The surface that this nanobody covered on its target, an HTH arsR-type domain-containing protein from Lactobacillales, ran along a helix and onto the neighbouring strands and loops, mixing small polar residues and an exposed tyrosine with several positive charges. CDR2 lay against one end of it and an acidic CDR3 against the other. Every structure and binding outcome described here was computed, not measured.

Target sequence: MNYDELSDVLKVIADPNRLKILELISCEGLKACEILENFHFSQPTLSYHMKLLYSSGLVHKSRQGRWIFYRLNDQRVDQVKEMFQQVFGADQSRCLCQEIRLQEAER

Starting nanobody: QVQLQESGGGLVQAGGSLRLSCAASGSIISKNDNGWYRQAPGKEREFVATIRFLNYTEYADSVKGRFTISRDNAKNTVYLQMNSLKPEDTAVYYCAVIKRSDDLSGDDTYYWGQGTQVTVSS

Here is the predicted structure of the unmutated complex.
Amino acid sequence: MNYDELSDVLKVIADPNRLKILELISCEGLKACEILENFHFSQPTLSYHMKLLYSSGLVHKSRQGRWIFYRLNDQRVDQVKEMFQQVFGADQSRCLCQEIRLQEAER
Amino acid sequence: QVQLQESGGGLVQAGGSLRLSCAASGSIISKNDNGWYRQAPGKEREFVATIRFLNYTEYADSVKGRFTISRDNAKNTVYLQMNSLKPEDTAVYYCAVIKRSDDLSGDDTYYWGQGTQVTVSS
């Protein structure tokens, strides 16, 4: 488990505007101008949010004419879901918590 | 004035390993996306691996499981660990820094290194 990687992507998700953006593009992608229409903030503010989402791997971008088109990266989304599940003990045969408790009981 | 310097190339036998390094001036490695590309003689430059600003990695299918991209922000250096090398991996390897546009309609900017030769003998 790469805790730093998971923490970085969760910090990107932990923002109301970025959550709404992800939901808006979840069924099919949208152009940047279409995303912006759902908010009251400026184009540079949207650019900041999209840069974080893209940099975390959660979205793909492509050029369609003069506009950037954004869509979910479903593979990355599934990867993040799996990493998150592992924190909550999805693999009971290799429970990190169990190893720590055995060490503490010996002291 | 972005300057990228690859190192670590050379001649190696099939099945061997090499680690490529790409050093840059300033903080451009840690603030941008980074990539490795390669070009064999008579072929077009092809994608090998990328690492995005927040550490999402992608690989070409031909290198998955054998190559690993990483970076060290303190040293402003990006690496490509190449294992289980095949003669087909013979190429000039280029480091890239990819500055993503801050404008929703702007183009990304690619900065290329000079390249380092990797030769895998059979």

Numbering is sequential along each chain and follows no antibody scheme. Each variant was made from the incumbent, the best design up to that point.

The first variant combined D33→F in CDR1 with S105→W in CDR3. D33 had grazed target Y54 and S55, and S105 had made a backbone hydrogen bond to target R63. Predicted affinity fell, and the starting design stayed. The variant could not be placed reliably on the target, leaving no contacts to show which bulky replacement was responsible.

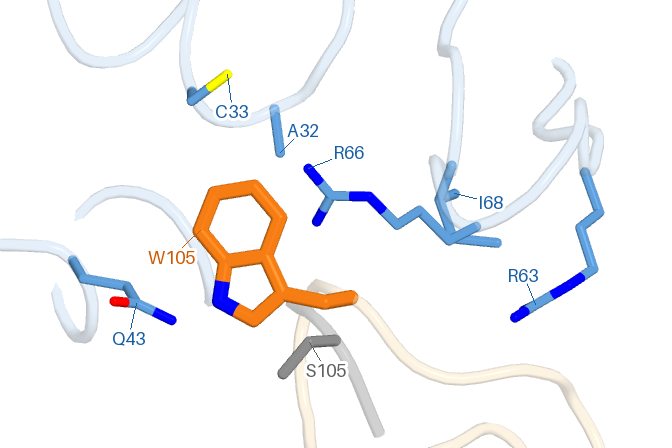
S105→W near target Q43, R63 and R66, with the old side chain gray, the new one orange and target residues blue. Each close-up shows one of several predicted models, with close polar atoms joined by dashes; the text goes by what most predictions agree on, which may be fewer bonds.

Y56→V replaced a CDR2 tyrosine that lay against target S56, G57 and R76 and hydrogen-bonded to N73. The modelled interaction got weaker. No trustworthy pose emerged, but valine presumably lacked the reach and the hydroxyl to keep those contacts.

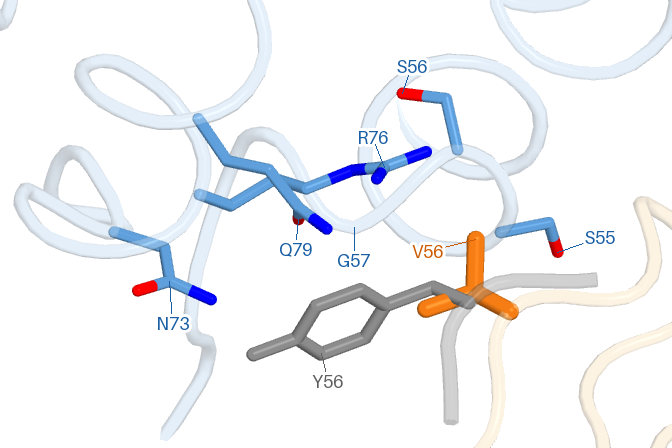
Y56→V with target S56, G57, N73 and R76.

In CDR3, R100→V replaced an arginine that rested on target Y54 and hydrogen-bonded to it, close to target K61. Predicted affinity rose, and this variant became the incumbent. Valine gave up the hydrogen bond but still packed against the tyrosine. Removing a positive charge from beside the lysine probably more than paid for the lost bond.

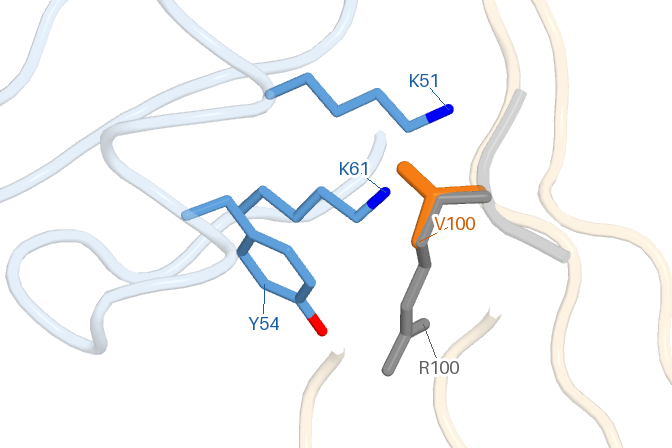
R100→V beside target K51, Y54 and K61.

G106→M added a side chain to a CDR3 glycine that made a backbone hydrogen bond to target R63. Predicted affinity was essentially unchanged, so glycine stayed. Methionine only brushed R63 and apparently found no surface to bury itself against.

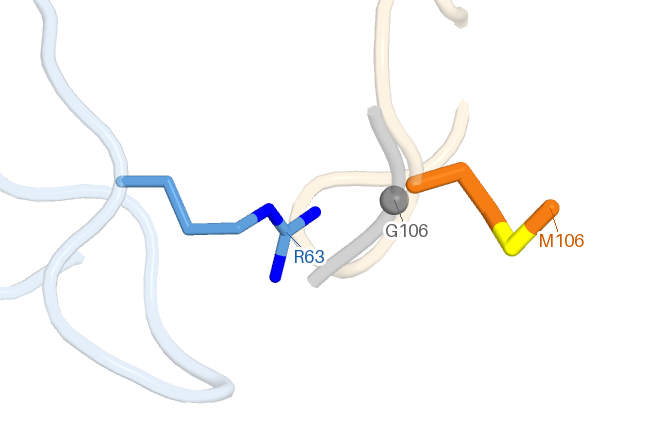
G106→M next to target R63.

F53→M exchanged a CDR2 ring that leaned on target S55 for a flexible chain. The modelled interaction got stronger, and M53 was carried forward. Methionine also lay on S55, and the new contacts appeared elsewhere: binder R52 hydrogen-bonded to target H60, binder L54 reached target D8, and binder L104 reached target M50. The slimmer side chain may have let the loops settle more closely.

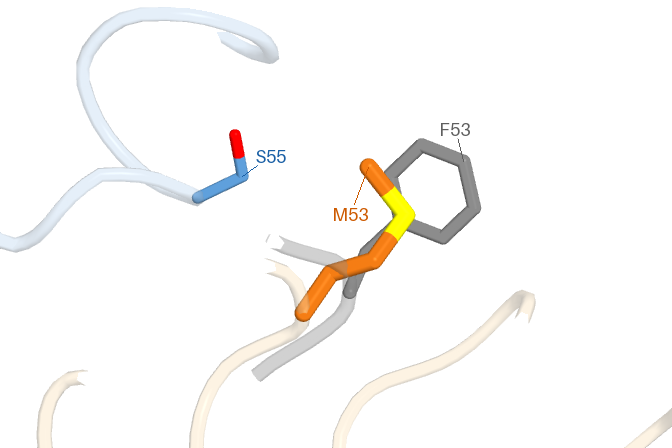
F53→M against target S55.

Next door, L54→Y replaced a leucine that touched target D8, S55 and S56 and shared a backbone-to-backbone hydrogen bond with S55. Predicted affinity fell. The tyrosine kept all of this and added target V12, so the contacts did not explain the loss.

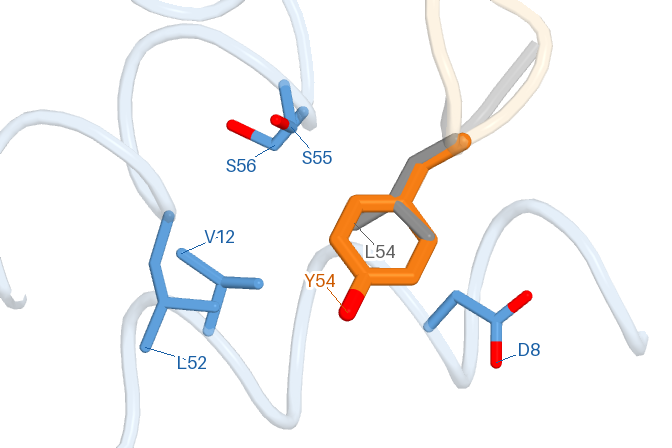
L54→Y among target D8, V12, S55 and S56.

Y56→T returned to the binder tyrosine, which now lay on target G57 and R76 and still bonded to N73. The modelled interaction became much weaker. Threonine retained only G57. Together with the valine result, this suggested that a short side chain, even one with a hydroxyl, could not span the distance to N73 and R76.

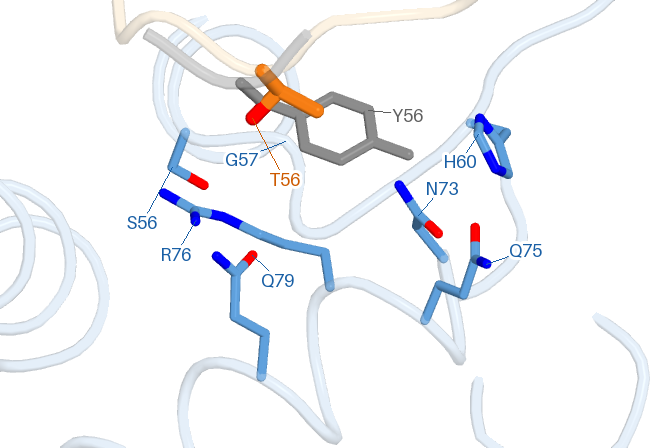
Y56→T with target G57, N73 and R76.

L54→R put a positive charge where leucine met target D8, S55 and S56. Predicted affinity hardly moved, and leucine was retained. Arginine kept the backbone bond, formed a salt bridge with D8 and touched target V12, while binder Y56 gained target S56 and binder L104 lost target M50. The salt bridge may only have repaid the cost of stripping water from its charges.

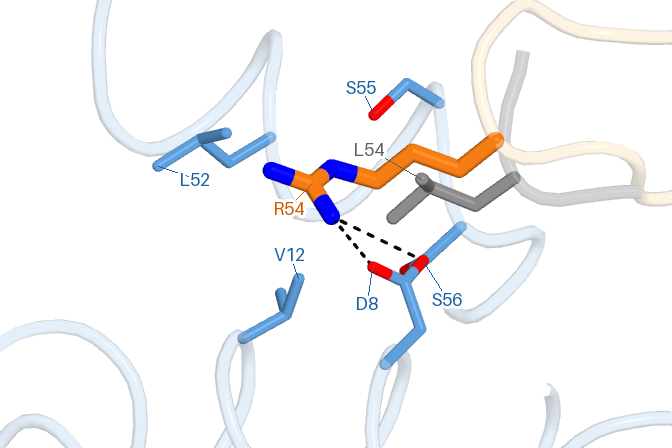
L54→R among target D8, V12, S55 and S56.

Two CDR3 replacements, D103→T and S105→Y, came together. D103 had skimmed target S47, while S105 had touched target R66 and made its backbone bond to R63. Predicted affinity rose, and both entered the incumbent. Threonine still only skimmed S47, tyrosine kept the R63 bond without the R66 contact, and binder L104 lost target M50. These contacts offered no explanation, and neither replacement could be credited alone.

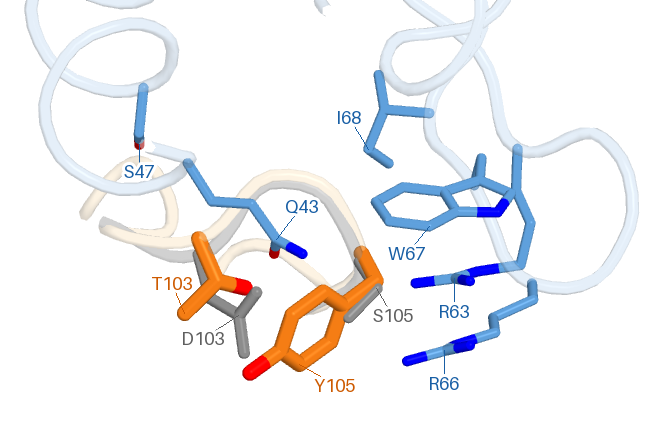
D103→T and S105→Y near target S47, R63, R66 and W67.

Another pair joined D33→F with R52→L. D33 scarcely reached target Y54, whereas R52, in CDR2, hydrogen-bonded to the backbone of target Y54 and V59 and to H60, and lay against Y54 and G57. The modelled interaction weakened. Phenylalanine settled on target Y54 and S55, but leucine made only glancing contacts. Binder L54 lost its hold on target S55 and binder L104 lost target W67, although L54 gained target V9 and binder E58 bonded to target H60 and N73. Losing the arginine's hydrogen bonds was a plausible cause, though it was not isolated.

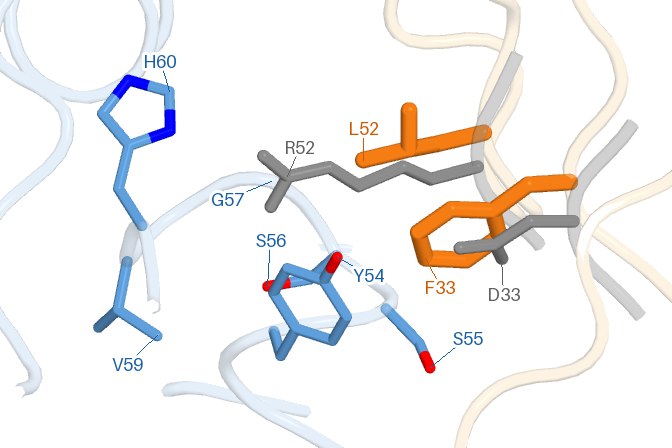
R52→L and D33→F with target Y54, S55, V59 and H60.

R52→T and M53→S removed the same arginine network along with the methionine resting on target S55. Predicted affinity held about level, and the incumbent stayed. Threonine lay on S55 and bonded to its backbone, while serine hardly reached it. Binder D33 and E58 gained hydrogen bonds to target Y54 and H60 respectively, and binder L54 lost target D8 and its backbone bond. The new polar contacts may have compensated, so the arginine did not appear indispensable.

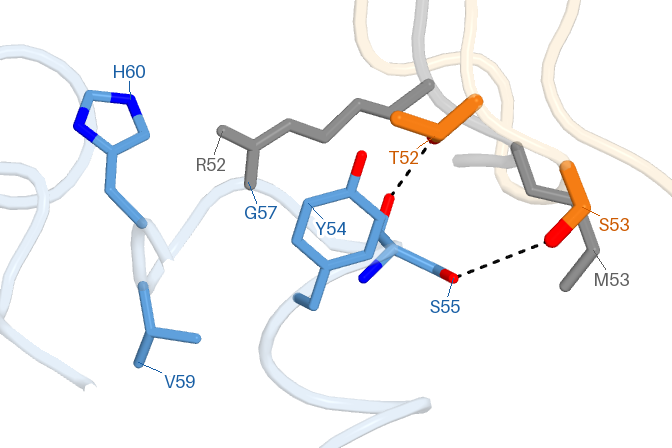
R52→T and M53→S with target Y54, S55, V59 and H60.

L54→A was paired with T103→N. The leucine had contacted target D8, S55 and S56, and the threonine had just brushed target S47. This time predicted affinity fell. Alanine preserved the backbone bond and both serine contacts but no longer reached D8, while asparagine made a backbone hydrogen bond to S47. Reduced packing at binder position 54 was one possible reason, though an effect of N103 could not be excluded.

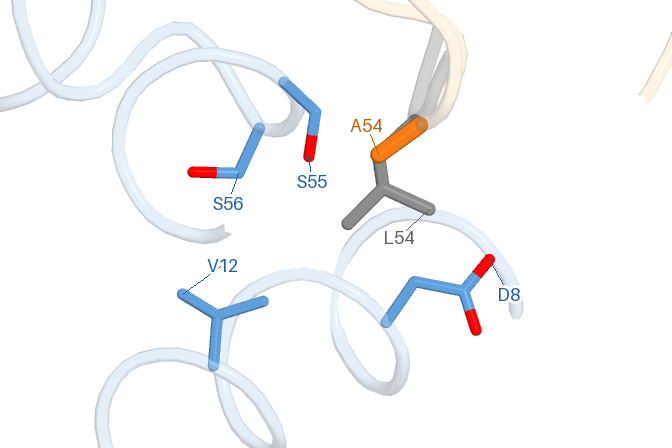
L54→A near target D8, V12, S55 and S56.

Y105→V shortened a residue whose only steady contact was the backbone bond to target R63. The modelled interaction was about as strong as before, and tyrosine remained. Valine kept that bond and added packing against target R66 and W67, suggesting that an aromatic ring was not required here.

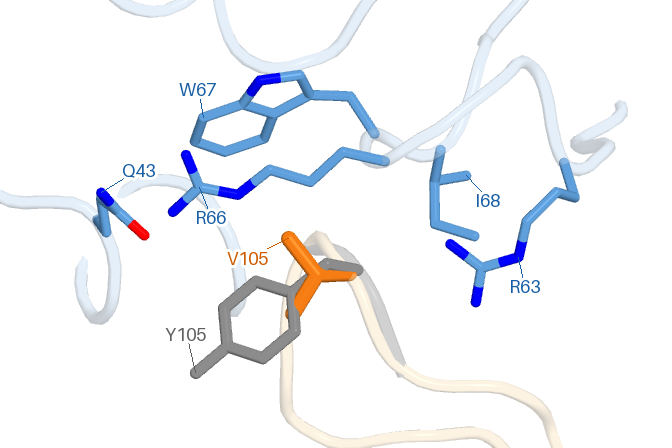
Y105→V beside target R63, R66 and W67.

R52→K and D102→N altered both loops. R52 had held target Y54, V59 and H60 through hydrogen bonds, and D102 had formed a salt bridge with target K51 and a backbone bond to S47. The result was a fall in predicted affinity. Lysine bonded only to Y54, and asparagine kept the S47 bond but reduced the salt bridge to a hydrogen bond. Binder M53 and L54 also slipped from target S55 and D8 respectively. Either lysine's more limited bonding or the lost negative charge could have been responsible.

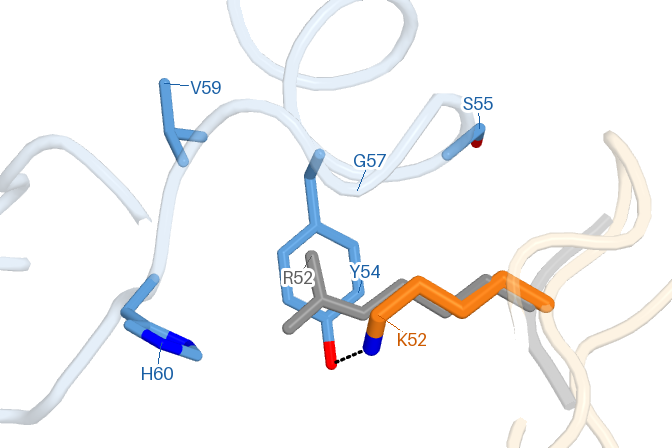
R52→K with target Y54, S55, V59 and H60.

Y105→W enlarged the ring on the residue bonded through its backbone to target R63. Predicted affinity showed no real change, and the replacement was not kept. Tryptophan made the same bond and nothing more, consistent with a position where the main chain did most of the work.

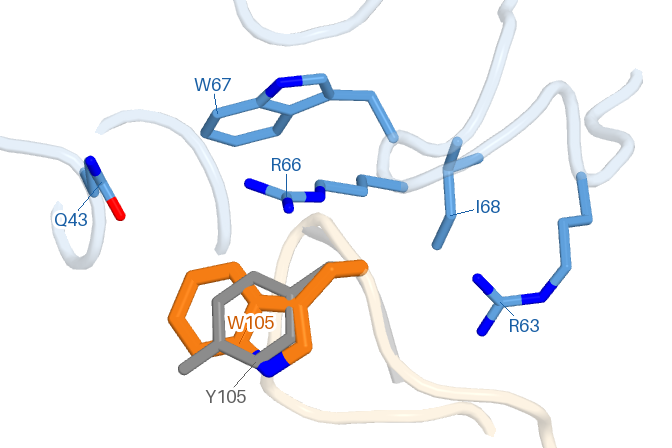
Y105→W beside target R63, R66 and W67.

Y56→E came with L104→G. The tyrosine had engaged target G57, N73 and R76. The CDR3 leucine had nestled among target A32, Q43, L46, S47 and W67, its backbone bonded to that of I68. Predicted affinity fell sharply, and no dependable pose was found. Glycine would probably have emptied the leucine's pocket and loosened the loop, but other replacements of Y56 had been costly on their own, so the damage could not be apportioned.

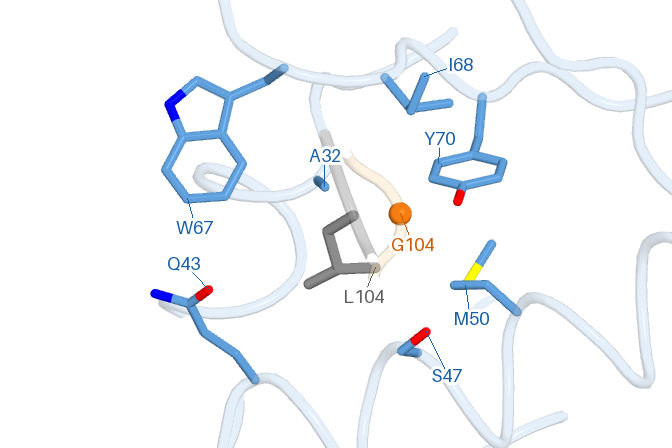
L104→G, laid onto the earlier design's pose, among target A32, Q43, S47, W67 and I68.

E58→S trimmed a CDR2 glutamate that made only slight contact with target H60. The modelled interaction stayed much the same, and glutamate was kept. Serine had no persistent partner on the target, suggesting that this position contributed little in the incumbent.

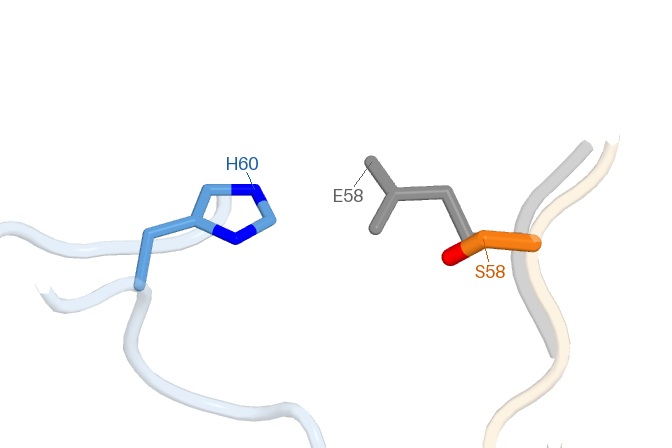
E58→S near target H60.

D108→T replaced the CDR3 aspartate that formed a salt bridge with target K61. Predicted affinity dropped. Threonine made no lasting target contact, and binder M53, L54 and V100 lost their packing on target S55, D8 and K51 respectively, although binder D33 gained a hold on target Y54. The charge pair had probably helped to seat the nanobody.

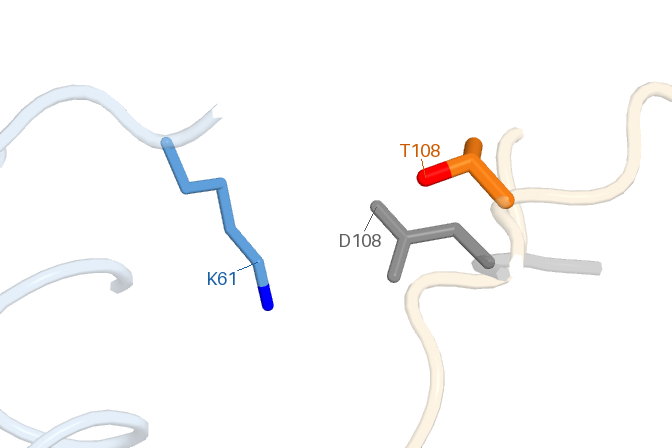
D108→T next to target K61.

The best design overall carried F53→M, R100→V, D103→T and S105→Y. Its predicted affinity was far higher than that of the starting nanobody, and its interface was modelled with confidence.

Final sequence: QVQLQESGGGLVQAGGSLRLSCAASGSIISKNDNGWYRQAPGKEREFVATIRMLNYTEYADSVKGRFTISRDNAKNTVYLQMNSLKPEDTAVYYCAVIKVSDTLYGDDTYYWGQGTQVTVSS

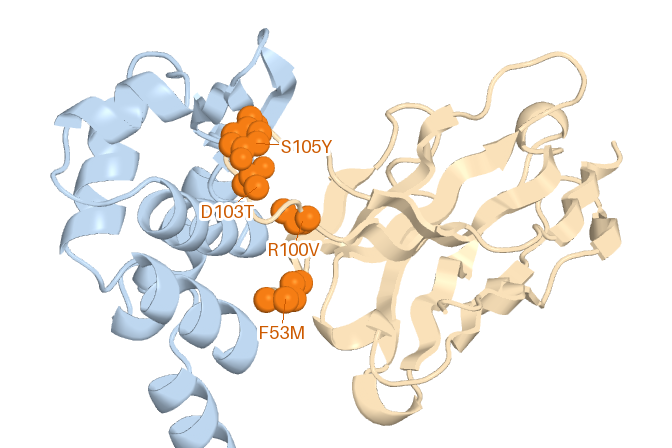
The whole final complex, with the target pale blue, the binder pale orange and side chains that differ from the start as orange spheres.

Against this target, the predictions favored a CDR3 that answered the basic surface with acids: binder D102, D107 and D108 faced target K51, R63 and K61 respectively, though only D108 was tested alone. At binder position 100 they preferred a small hydrophobic residue on target Y54 to a positive charge near K61. Binder L104 filled the pocket around target A32, L46 and W67. Binder T103 and Y105 helped as a pair, with valine or tryptophan serving about equally at 105.

In CDR2, the clearest preference was for tyrosine at 56, reaching target N73 and R76. Methionine was favored over phenylalanine at 53, and leucine or arginine over tyrosine at 54. Binder R52 supplied hydrogen bonds to the target backbone, although threonine there, with serine at 53, offered a comparable arrangement. The predictions argued against shortening binder Y56 or neutralizing D108 and, less certainly because the replacements were paired, against stripping the side chain from L104, shrinking L54 or removing the charge of D102.